The starting design was a nanobody (VHH) directed at a Streptomyces peptidase, or possibly a single domain of it. All structures and changes in binding described here were computed, not measured.

Target sequence: MTYYAIAPGHQVNVRRGPSTDSELVKVLPQGSSVPIRCQSRGETVSGPCGTTDIWDCIAPGQYVSDAYVKTGSSDFVAARCSG

Starting nanobody: QVQLVESGGGLVQAGDSLRLSCAASGRTLSIAAVAWFRQAPGKEREFVAAILWFPETTYYADSVRGRFTISKDNAKNTVNLRMNSLKSEDTAIYYCAALAGDGTGSDFPAEDMNYWGQGTQVTVSS

Structure prediction before any mutation:
């Protein structure tokens, strides 16, 4: 399973859904890496990896804005989430 | 858009305490951190203190550590800066700034801040 680094020097919120007004589940500390199970569109967020409406599902009910995930792409790198 | 309004500035004596407040209004749902900056005449704006929205981790410039305390009140969407043991060197315009997003780094460059208040003057006389 491919893991992607969170932007160097950054911590990032993990949300219940693909928006910043979704419940905060936890905070990933600096130096974290995540798998991407699927991706969905949601709230537009600006971050160190760009401005994007793409959110990464890293586990069931756990979403991170792609603006903080170093995928090497501004587009989808995994299948869209079913839903 | 987010609007930030500072209050609580004024003229005080060295050794006094003062409490600044930063009231946020508008679209505050994606604020990741709030920071205070200050600018003395003829100097560049400098970082004073910051608070992350969650967890409520705080950061301080070395020149104010132990004297200033930053805190937030989620119910009122305000961030407060309690300034104790004020010195003449603390004289400046104090600015509240907000960082939008869903994550933060460990520093707070002024150029990264998304929203700024208009500032409140703090003058410390000896």
């Amino acid at each position: 399973m491919t893991y992607y680094a969170i932007a160097p020097g950054h911590q990032v919120n993990v949300r219940r859904g693909p928006s910043t007004d979704s419940e905060l589940v936890k905070v990933l500390p600096q130096g974290s890496s995540v798998p991407i199970r699927c991706q969905s569109r949601g709230e537009t967020v600006s971050g160190p990896c760009g401005t994007t409406d793409i959110w990464d599902c890293i586990a069931p009910g756990q979403y991170v804005s792609d603006a903080y995930v170093k995928t090497g792409s501004s587009d989808f790198v995994a299948a869209r989430c079913s839903g | 858009q987010v609007q930030l309004v500072e209050s609580g500035g004024g003229l005080v004596q060295a050794g006094d305490s003062l409490r600044l407040s930063c009231a946020a209004s508008g679209r505050t749902l994606s604020i990741a951190a709030v920071a205070w900056f200050r600018q003395a005449p003829g100097k560049e704006r400098e970082f004073v203190a910051a608070i992350l929205w969650f967890p409520e981790t705080t950061y301080y410039a070395d020149s104010v550590r132990g004297r200033f305390t930053i805190s937030k009140d989620n119910a009122k969407n305000t961030v407060n800066l309690r300034m104790n043991s004020l010195k003449s060197e603390d004289t400046a315009i104090y600015y509240c700034a907000a960082l939008a997003g869903d994550g933060t780094g460990s520093d707070f460059p002024a150029e990264d801040m998304n929203y700024w208040g208009q500032g409140t003057q703090v003058t410390v006389s000896s």

Numbering is sequential along each chain, and residues belong to the binder unless marked as the target's. In the starting model, CDR3 ran along a target strand, with Asp102 and Thr104 pairing backbone to backbone with target Asn13 and Gln11. Leu29 of CDR1 lay against target Asp21, while Phe54 and Pro55 of CDR2 met target Leu24 and Val27.

## Round 1: positions 102 and 104

The first round combined p.Asp102Asn and p.Thr104Leu. Both original residues bonded to the target strand, and Asp102 also formed a salt bridge with target Arg15. The calculation strongly disfavored the pair, and the starting design was kept. No reliable binding mode emerged. Losing the negative charge was a plausible cause, although the mutations were not tested separately.

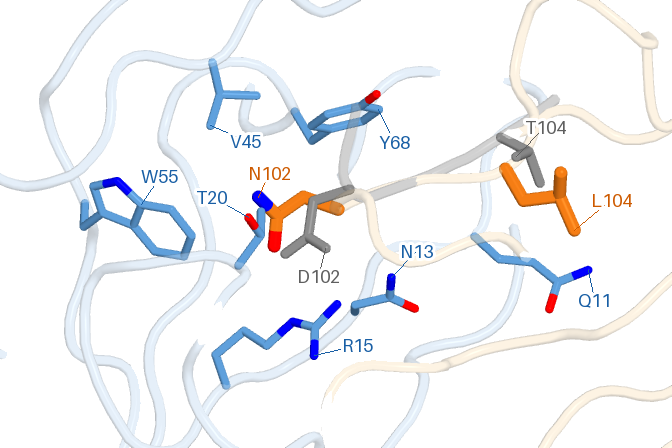
Mutations p.Asp102Asn and p.Thr104Leu near target Gln11, Asn13 and Arg15, with old side chains gray, new ones orange and target residues blue. Dashes in these pictures mark polar contacts in a single prediction; the text follows the consensus of the predictions, so the two can differ.

## Round 2: positions 29 and 54

Next, p.Leu29Asp and p.Phe54Leu altered the residues resting on target Asp21 and Leu24. Predicted binding was weaker, so neither was retained. Leu54 still reached target Leu24, but Asp29 put a carboxylate close to target Asp21, suggesting charge repulsion.

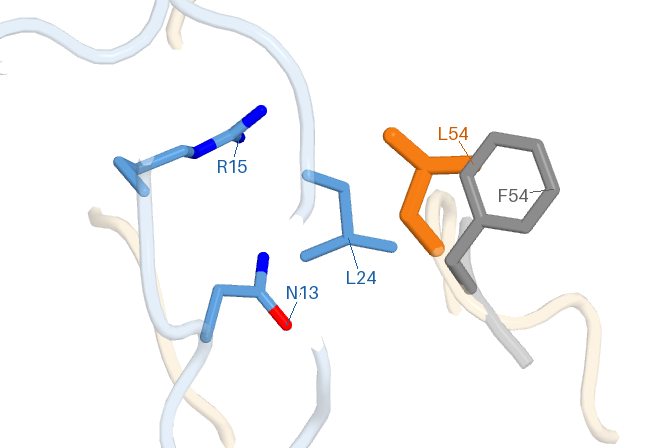
Mutation p.Phe54Leu with target Asn13, Arg15 and Leu24.

## Round 3: positions 29 and 104

Mutation p.Leu29Arg, beside target Asp21, was paired with p.Thr104Val, at the backbone link to target Gln11. The variant scored above the starting design and became the best design so far.

Arg29 lay against target Asp21 and hydrogen-bonded to that residue's backbone, while its own backbone bonded to target Arg15. Val104 preserved the strand pairing and added packing against target Gln11. Elsewhere, Arg27 and Phe54 gained hydrogen bonds and Asp102 lost a backbone bond. A basic residue probably suited the acidic loop, and valine's branched shape suits strands; either could have contributed.

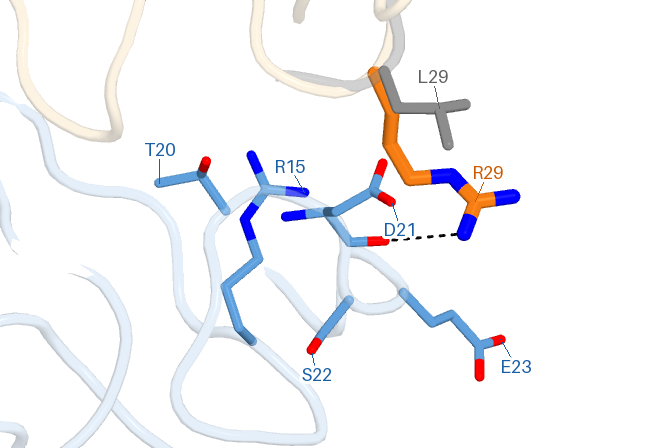
Mutation p.Leu29Arg near target Arg15 and Asp21, with the old binder superposed on the new pose.

## Round 4: positions 54 and 101

This round introduced p.Phe54Trp and p.Gly101Asp. Phe54 had covered target Leu24 and Val27, while Gly101 only grazed target Asn13, Arg15, Thr20 and Tyr68. The combination was predicted to be very damaging and was dropped. The binder could not be placed with confidence. One possibility is that CDR3 needed glycine's backbone freedom next to Asp102.

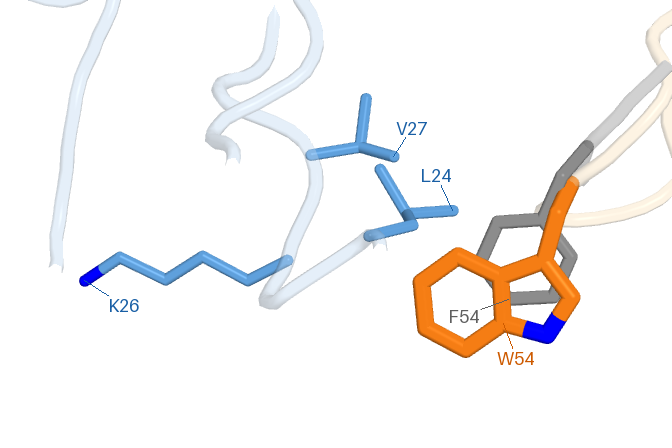
Mutation p.Phe54Trp beside target Leu24, Lys26 and Val27.

## Round 5: positions 102 and 105

Here p.Asp102Tyr replaced the salt-bridge partner of target Arg15, and p.Gly105Arg enlarged a residue in light contact with target Gly9 and His10. The variant scored far below the best design so far and was discarded. Its pose was uncertain, but a bulky, neutral tyrosine seemed unlikely to reproduce aspartate's polar network.

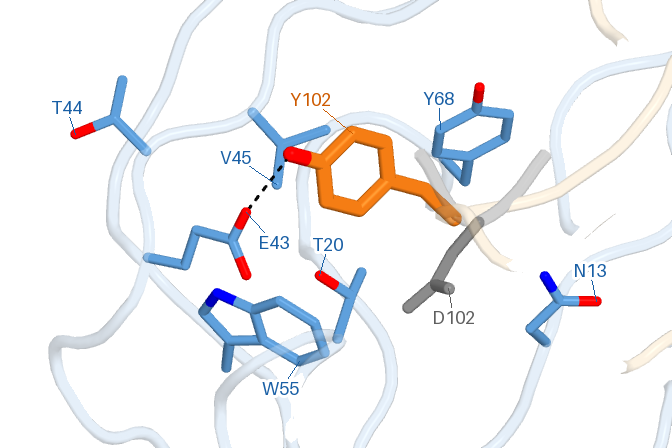
Mutation p.Asp102Tyr among target Asn13, Thr20, Trp55 and Tyr68.

## Round 6: positions 29 and 105

Mutations p.Arg29Ser and p.Gly105Pro shortened the side chain on target Asp21 and stiffened the loop near target His10. Predicted binding was much weaker, and both were abandoned. Ser29 hydrogen-bonded to target Asp21, Pro105 contacted target His10, and Ser106 paired with the backbone of target Gly9. However, Phe54 lost its bond to target Gln11, and Asp102 its packing against target Thr20. Lost charge or a distorted CDR3 may have outweighed the gains.

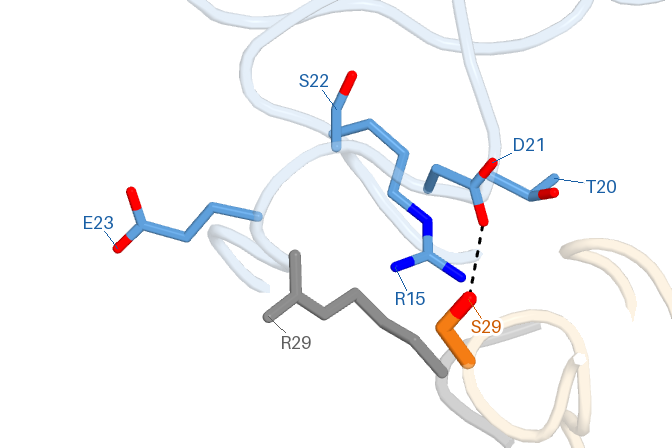
Mutation p.Arg29Ser with target Arg15, Thr20 and Asp21.

## Round 7: positions 105 and 106

Mutations p.Gly105Ala and p.Ser106Asn changed neighbors that only brushed the target loop around its Gly9. They were expected to hurt considerably and were not kept. Ala105 settled against target His10 and Asn106 stayed peripheral, while Arg29 lost its bond to target Arg15 and Asp102 its packing against target Tyr68. Even a methyl group at position 105 may have shifted the binder.

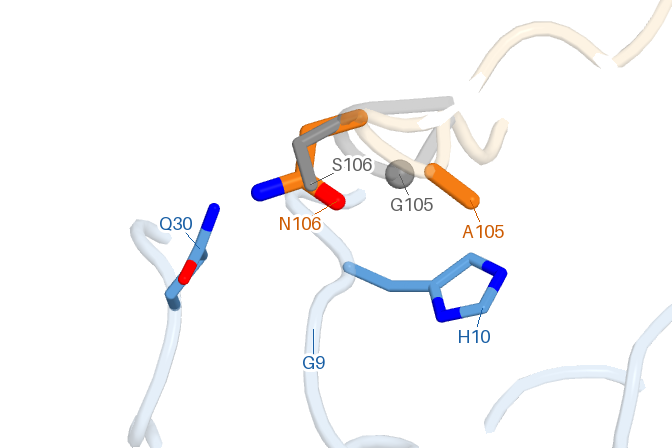
Mutations p.Gly105Ala and p.Ser106Asn near target Gly9, His10 and Gln30.

## Round 8: positions 29 and 103

This round joined p.Arg29Tyr with p.Gly103Gln. Arg29 had bonded to target Arg15 and Asp21, and the Gly103 backbone to target Tyr68. The pair was heavily disfavored by the calculation and set aside. Without a dependable pose, contacts could not explain the result.

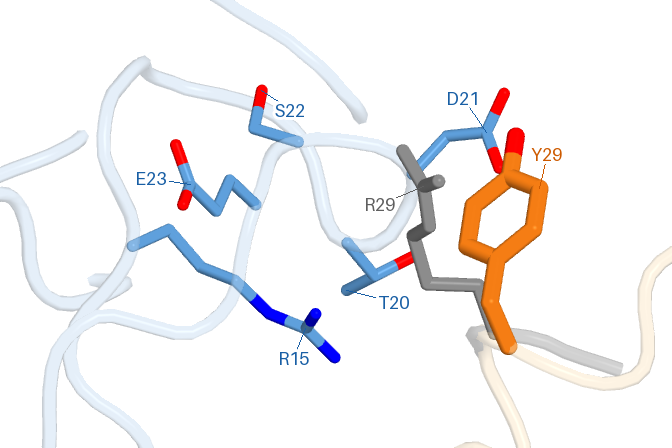
Mutation p.Arg29Tyr near target Arg15 and Asp21, with the variant superposed on the earlier design's pose.

## Round 9: positions 55 and 56

In CDR2, p.Pro55Val and p.Glu56Gly replaced a proline that now scarcely reached target Gln11 and a glutamate with no consistent target partner. Predicted binding was much stronger, making this the best design so far.

Val55 rested against target Val27, while Gly56 still had no stable contact. Ser30 replaced Arg27 as a hydrogen-bond partner of target Thr20, and Phe54 gave up its contacts with target Gln11 and Val27. The hydrophobic valine pair may have helped, as may a more flexible, less acidic loop.

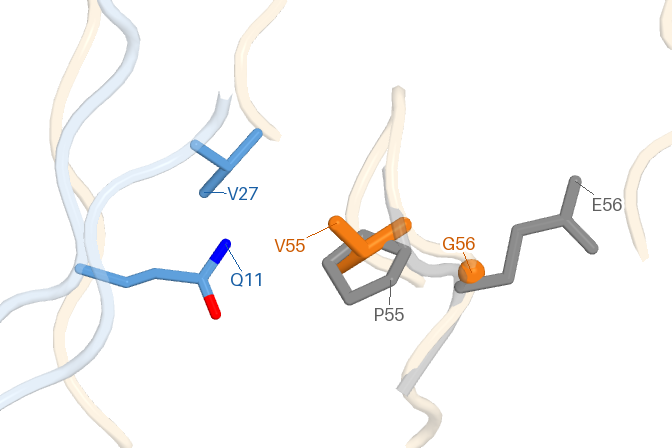
Mutations p.Pro55Val and p.Glu56Gly with target Gln11 and Val27.

## Round 10: positions 29 and 54

Mutation p.Arg29Lys changed the residue bonded to target Arg15 and Asp21, and p.Phe54Trp enlarged the ring then touching target Asn13 and Leu24. The pair was predicted to be advantageous and was carried forward. Lys29 kept the backbone bond to target Arg15 and lay against target Asp21 without hydrogen-bonding to it; Trp54 covered target Leu24. No new contact explained the gain. Tryptophan's acceptance here suggested that p.Gly101Asp had been the main liability in round 4.

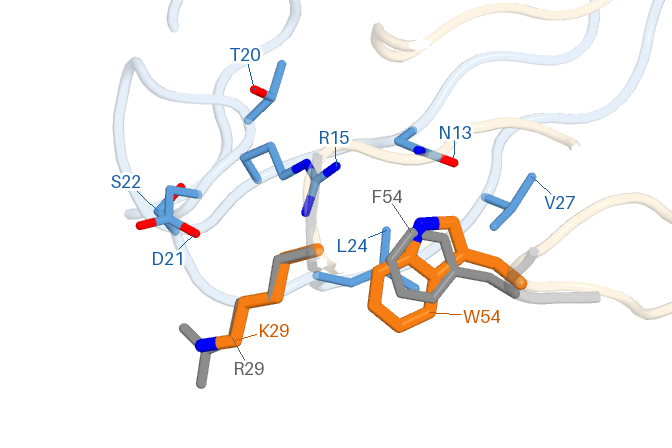
Mutations p.Arg29Lys and p.Phe54Trp with target Arg15, Asp21 and Leu24.

## Round 11: positions 102 and 104

Mutations p.Asp102Tyr and p.Val104Ala altered the residues paired with target Asn13 and Gln11. The variant scored far below the best design so far and was not retained. No trustworthy complex was obtained. Removing the acid facing target Arg15 and trimming the valine plausibly undermined the CDR3 anchor.

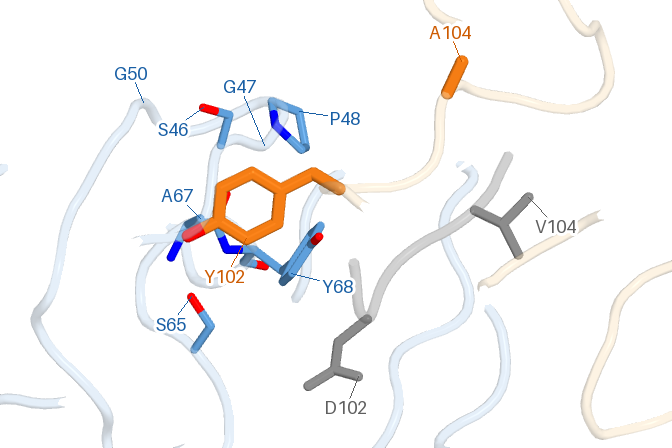
Mutations p.Asp102Tyr and p.Val104Ala, superposed on the earlier design's pose, with target Pro48, Ser65 and Tyr68.

## Round 12: positions 29 and 102

Here p.Lys29Glu reversed the charge beside target Asp21, and p.Asp102Glu lengthened the acid facing target Arg15. Together they were predicted to be highly damaging, and neither was kept. Glu102 maintained the salt bridge and the bonds to target Asn13, and extended to target Val45 and Trp55, but lost the backbone bond to target Tyr68. Glu29 sat near target Asp21, again suggesting repulsion, although the longer acid at position 102 may also have fitted poorly.

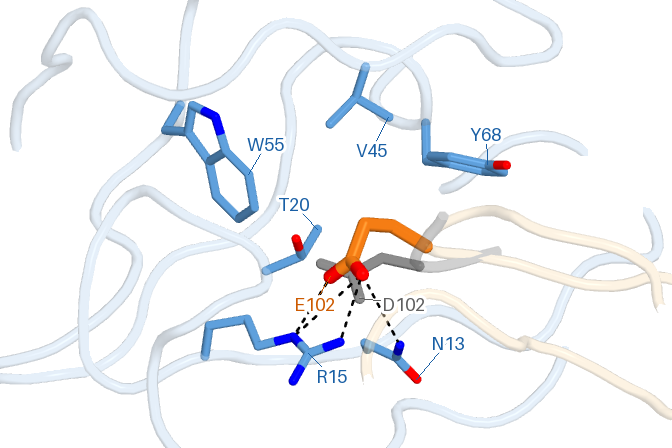
Mutation p.Asp102Glu among target Asn13, Arg15, Val45, Trp55 and Tyr68.

## Round 13: positions 27 and 103

This round combined p.Arg27Lys and p.Gly103Leu. Arg27 had hydrogen-bonded to target Thr20, touched target Asp21 and formed a salt bridge with target Glu43; Gly103 had bonded to target Tyr68. Predicted binding was weaker, and the pair was dropped. Lys27 bridged both acids but lacked the threonine bond. Leu103 nestled among target His10, Val12, Pro48 and Tyr68 without glycine's backbone bond. The added packing apparently did not repay the lost hydrogen bonds.

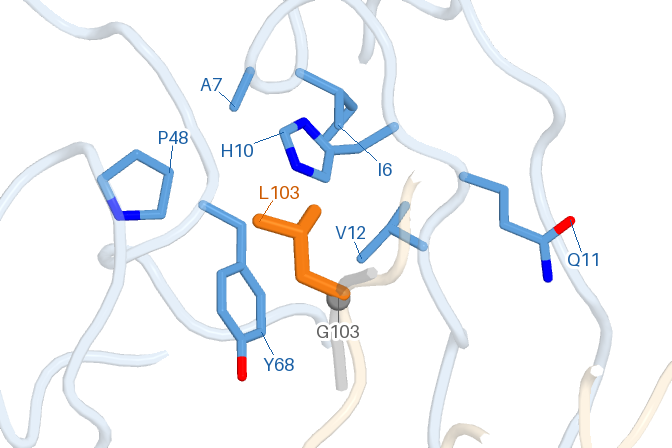
Mutation p.Gly103Leu among target His10, Val12, Pro48 and Tyr68.

## Round 14: positions 30 and 102

Mutation p.Ser30Leu, against target Thr20, accompanied p.Asp102Tyr, at target Asn13 and Arg15. The calculation strongly disfavored the variant, which was discarded. As with the other Tyr102 variants, no convincing pose emerged, pointing to that shared mutation and leaving the effect of Leu30 unknown.

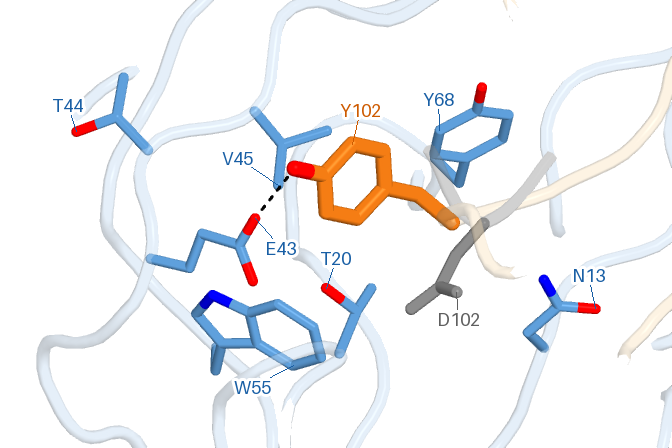
Mutation p.Asp102Tyr with target Asn13, Thr20, Glu43 and Tyr68.

## Round 15: positions 27 and 101

Mutation p.Arg27Gly removed the side chain spanning target Thr20, Asp21 and Glu43, while p.Gly101Asn added one where contact had been faint. The pair was expected to hurt greatly and was rejected. Gly27 had no steady partner, and Asn101 only skimmed target Tyr68. Lys29 and Val104 also lost their packing, suggesting that both CDR1 and CDR3 had loosened.

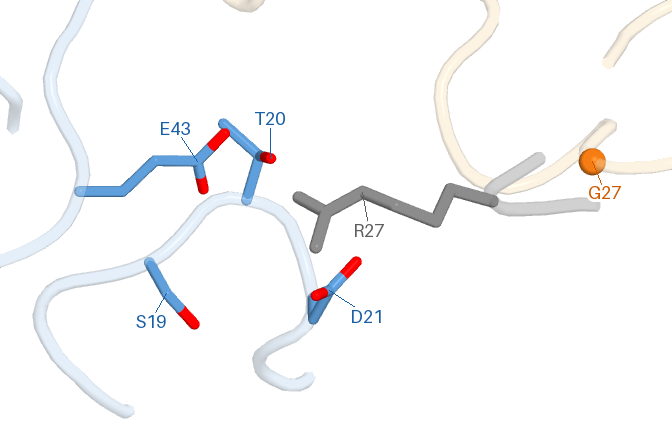
Mutation p.Arg27Gly near target Thr20, Asp21 and Glu43.

## Round 16: positions 101 and 103

Mutations p.Gly101Ala and p.Gly103Ala added methyl groups to the lightly contacting Gly101 and to Gly103, the backbone partner of target Tyr68. The variant scored far below the best design so far and was not adopted. Ala101 made little contact, and Ala103 touched target His10 and Tyr68 without the hydrogen bond. Asp102 also lost its packing against target Thr20. The loop probably relied on a conformation most accessible to glycine.

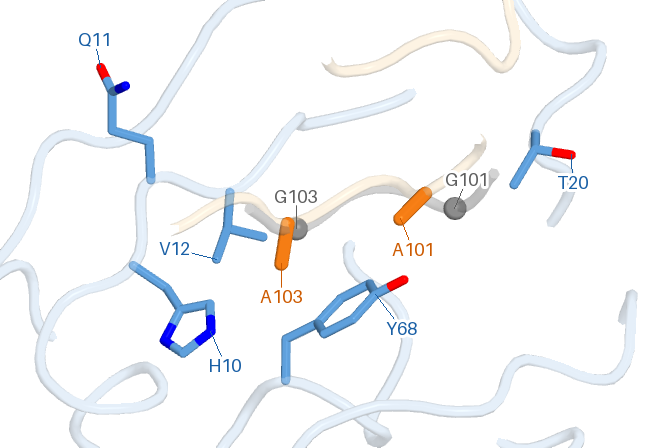
Mutations p.Gly101Ala and p.Gly103Ala with target His10, Thr20 and Tyr68.

## The resulting design

The best design overall came from round 10. It carried p.Leu29Lys, p.Phe54Trp, p.Pro55Val, p.Glu56Gly and p.Thr104Val, with a confidently modelled interface and much stronger predicted binding than the start.

Final nanobody: QVQLVESGGGLVQAGDSLRLSCAASGRTKSIAAVAWFRQAPGKEREFVAAILWWVGTTYYADSVRGRFTISKDNAKNTVNLRMNSLKSEDTAIYYCAALAGDGVGSDFPAEDMNYWGQGTQVTVSS

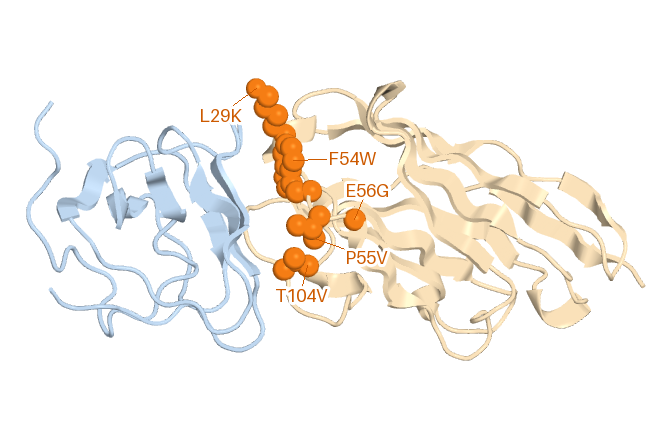
The final complex, with the target pale blue, the binder pale orange and side chains differing from the start as orange spheres.

Because mutations always came in pairs, preferences at single positions remained inferences. The predictions favored a CDR3 paired with the target strand: Asp102 engaging target Asn13 and Arg15, Gly103 bonding to target Tyr68, and a compact, branched Val104 against target Gln11. In CDR1 they favored basic Arg27 and Lys29 near target Glu43 and Asp21, with Ser30 against target Thr20. In CDR2 they favored hydrophobic Trp54 and Val55 over target Leu24 and Val27, followed by Gly56, while the unchanged Leu52 met target Gln11.

The predictions disfavored variants that placed an acid at position 29, replaced Asp102 or Arg27, or added side chains at Gly101, Gly103 or Gly105, even when these created new contacts.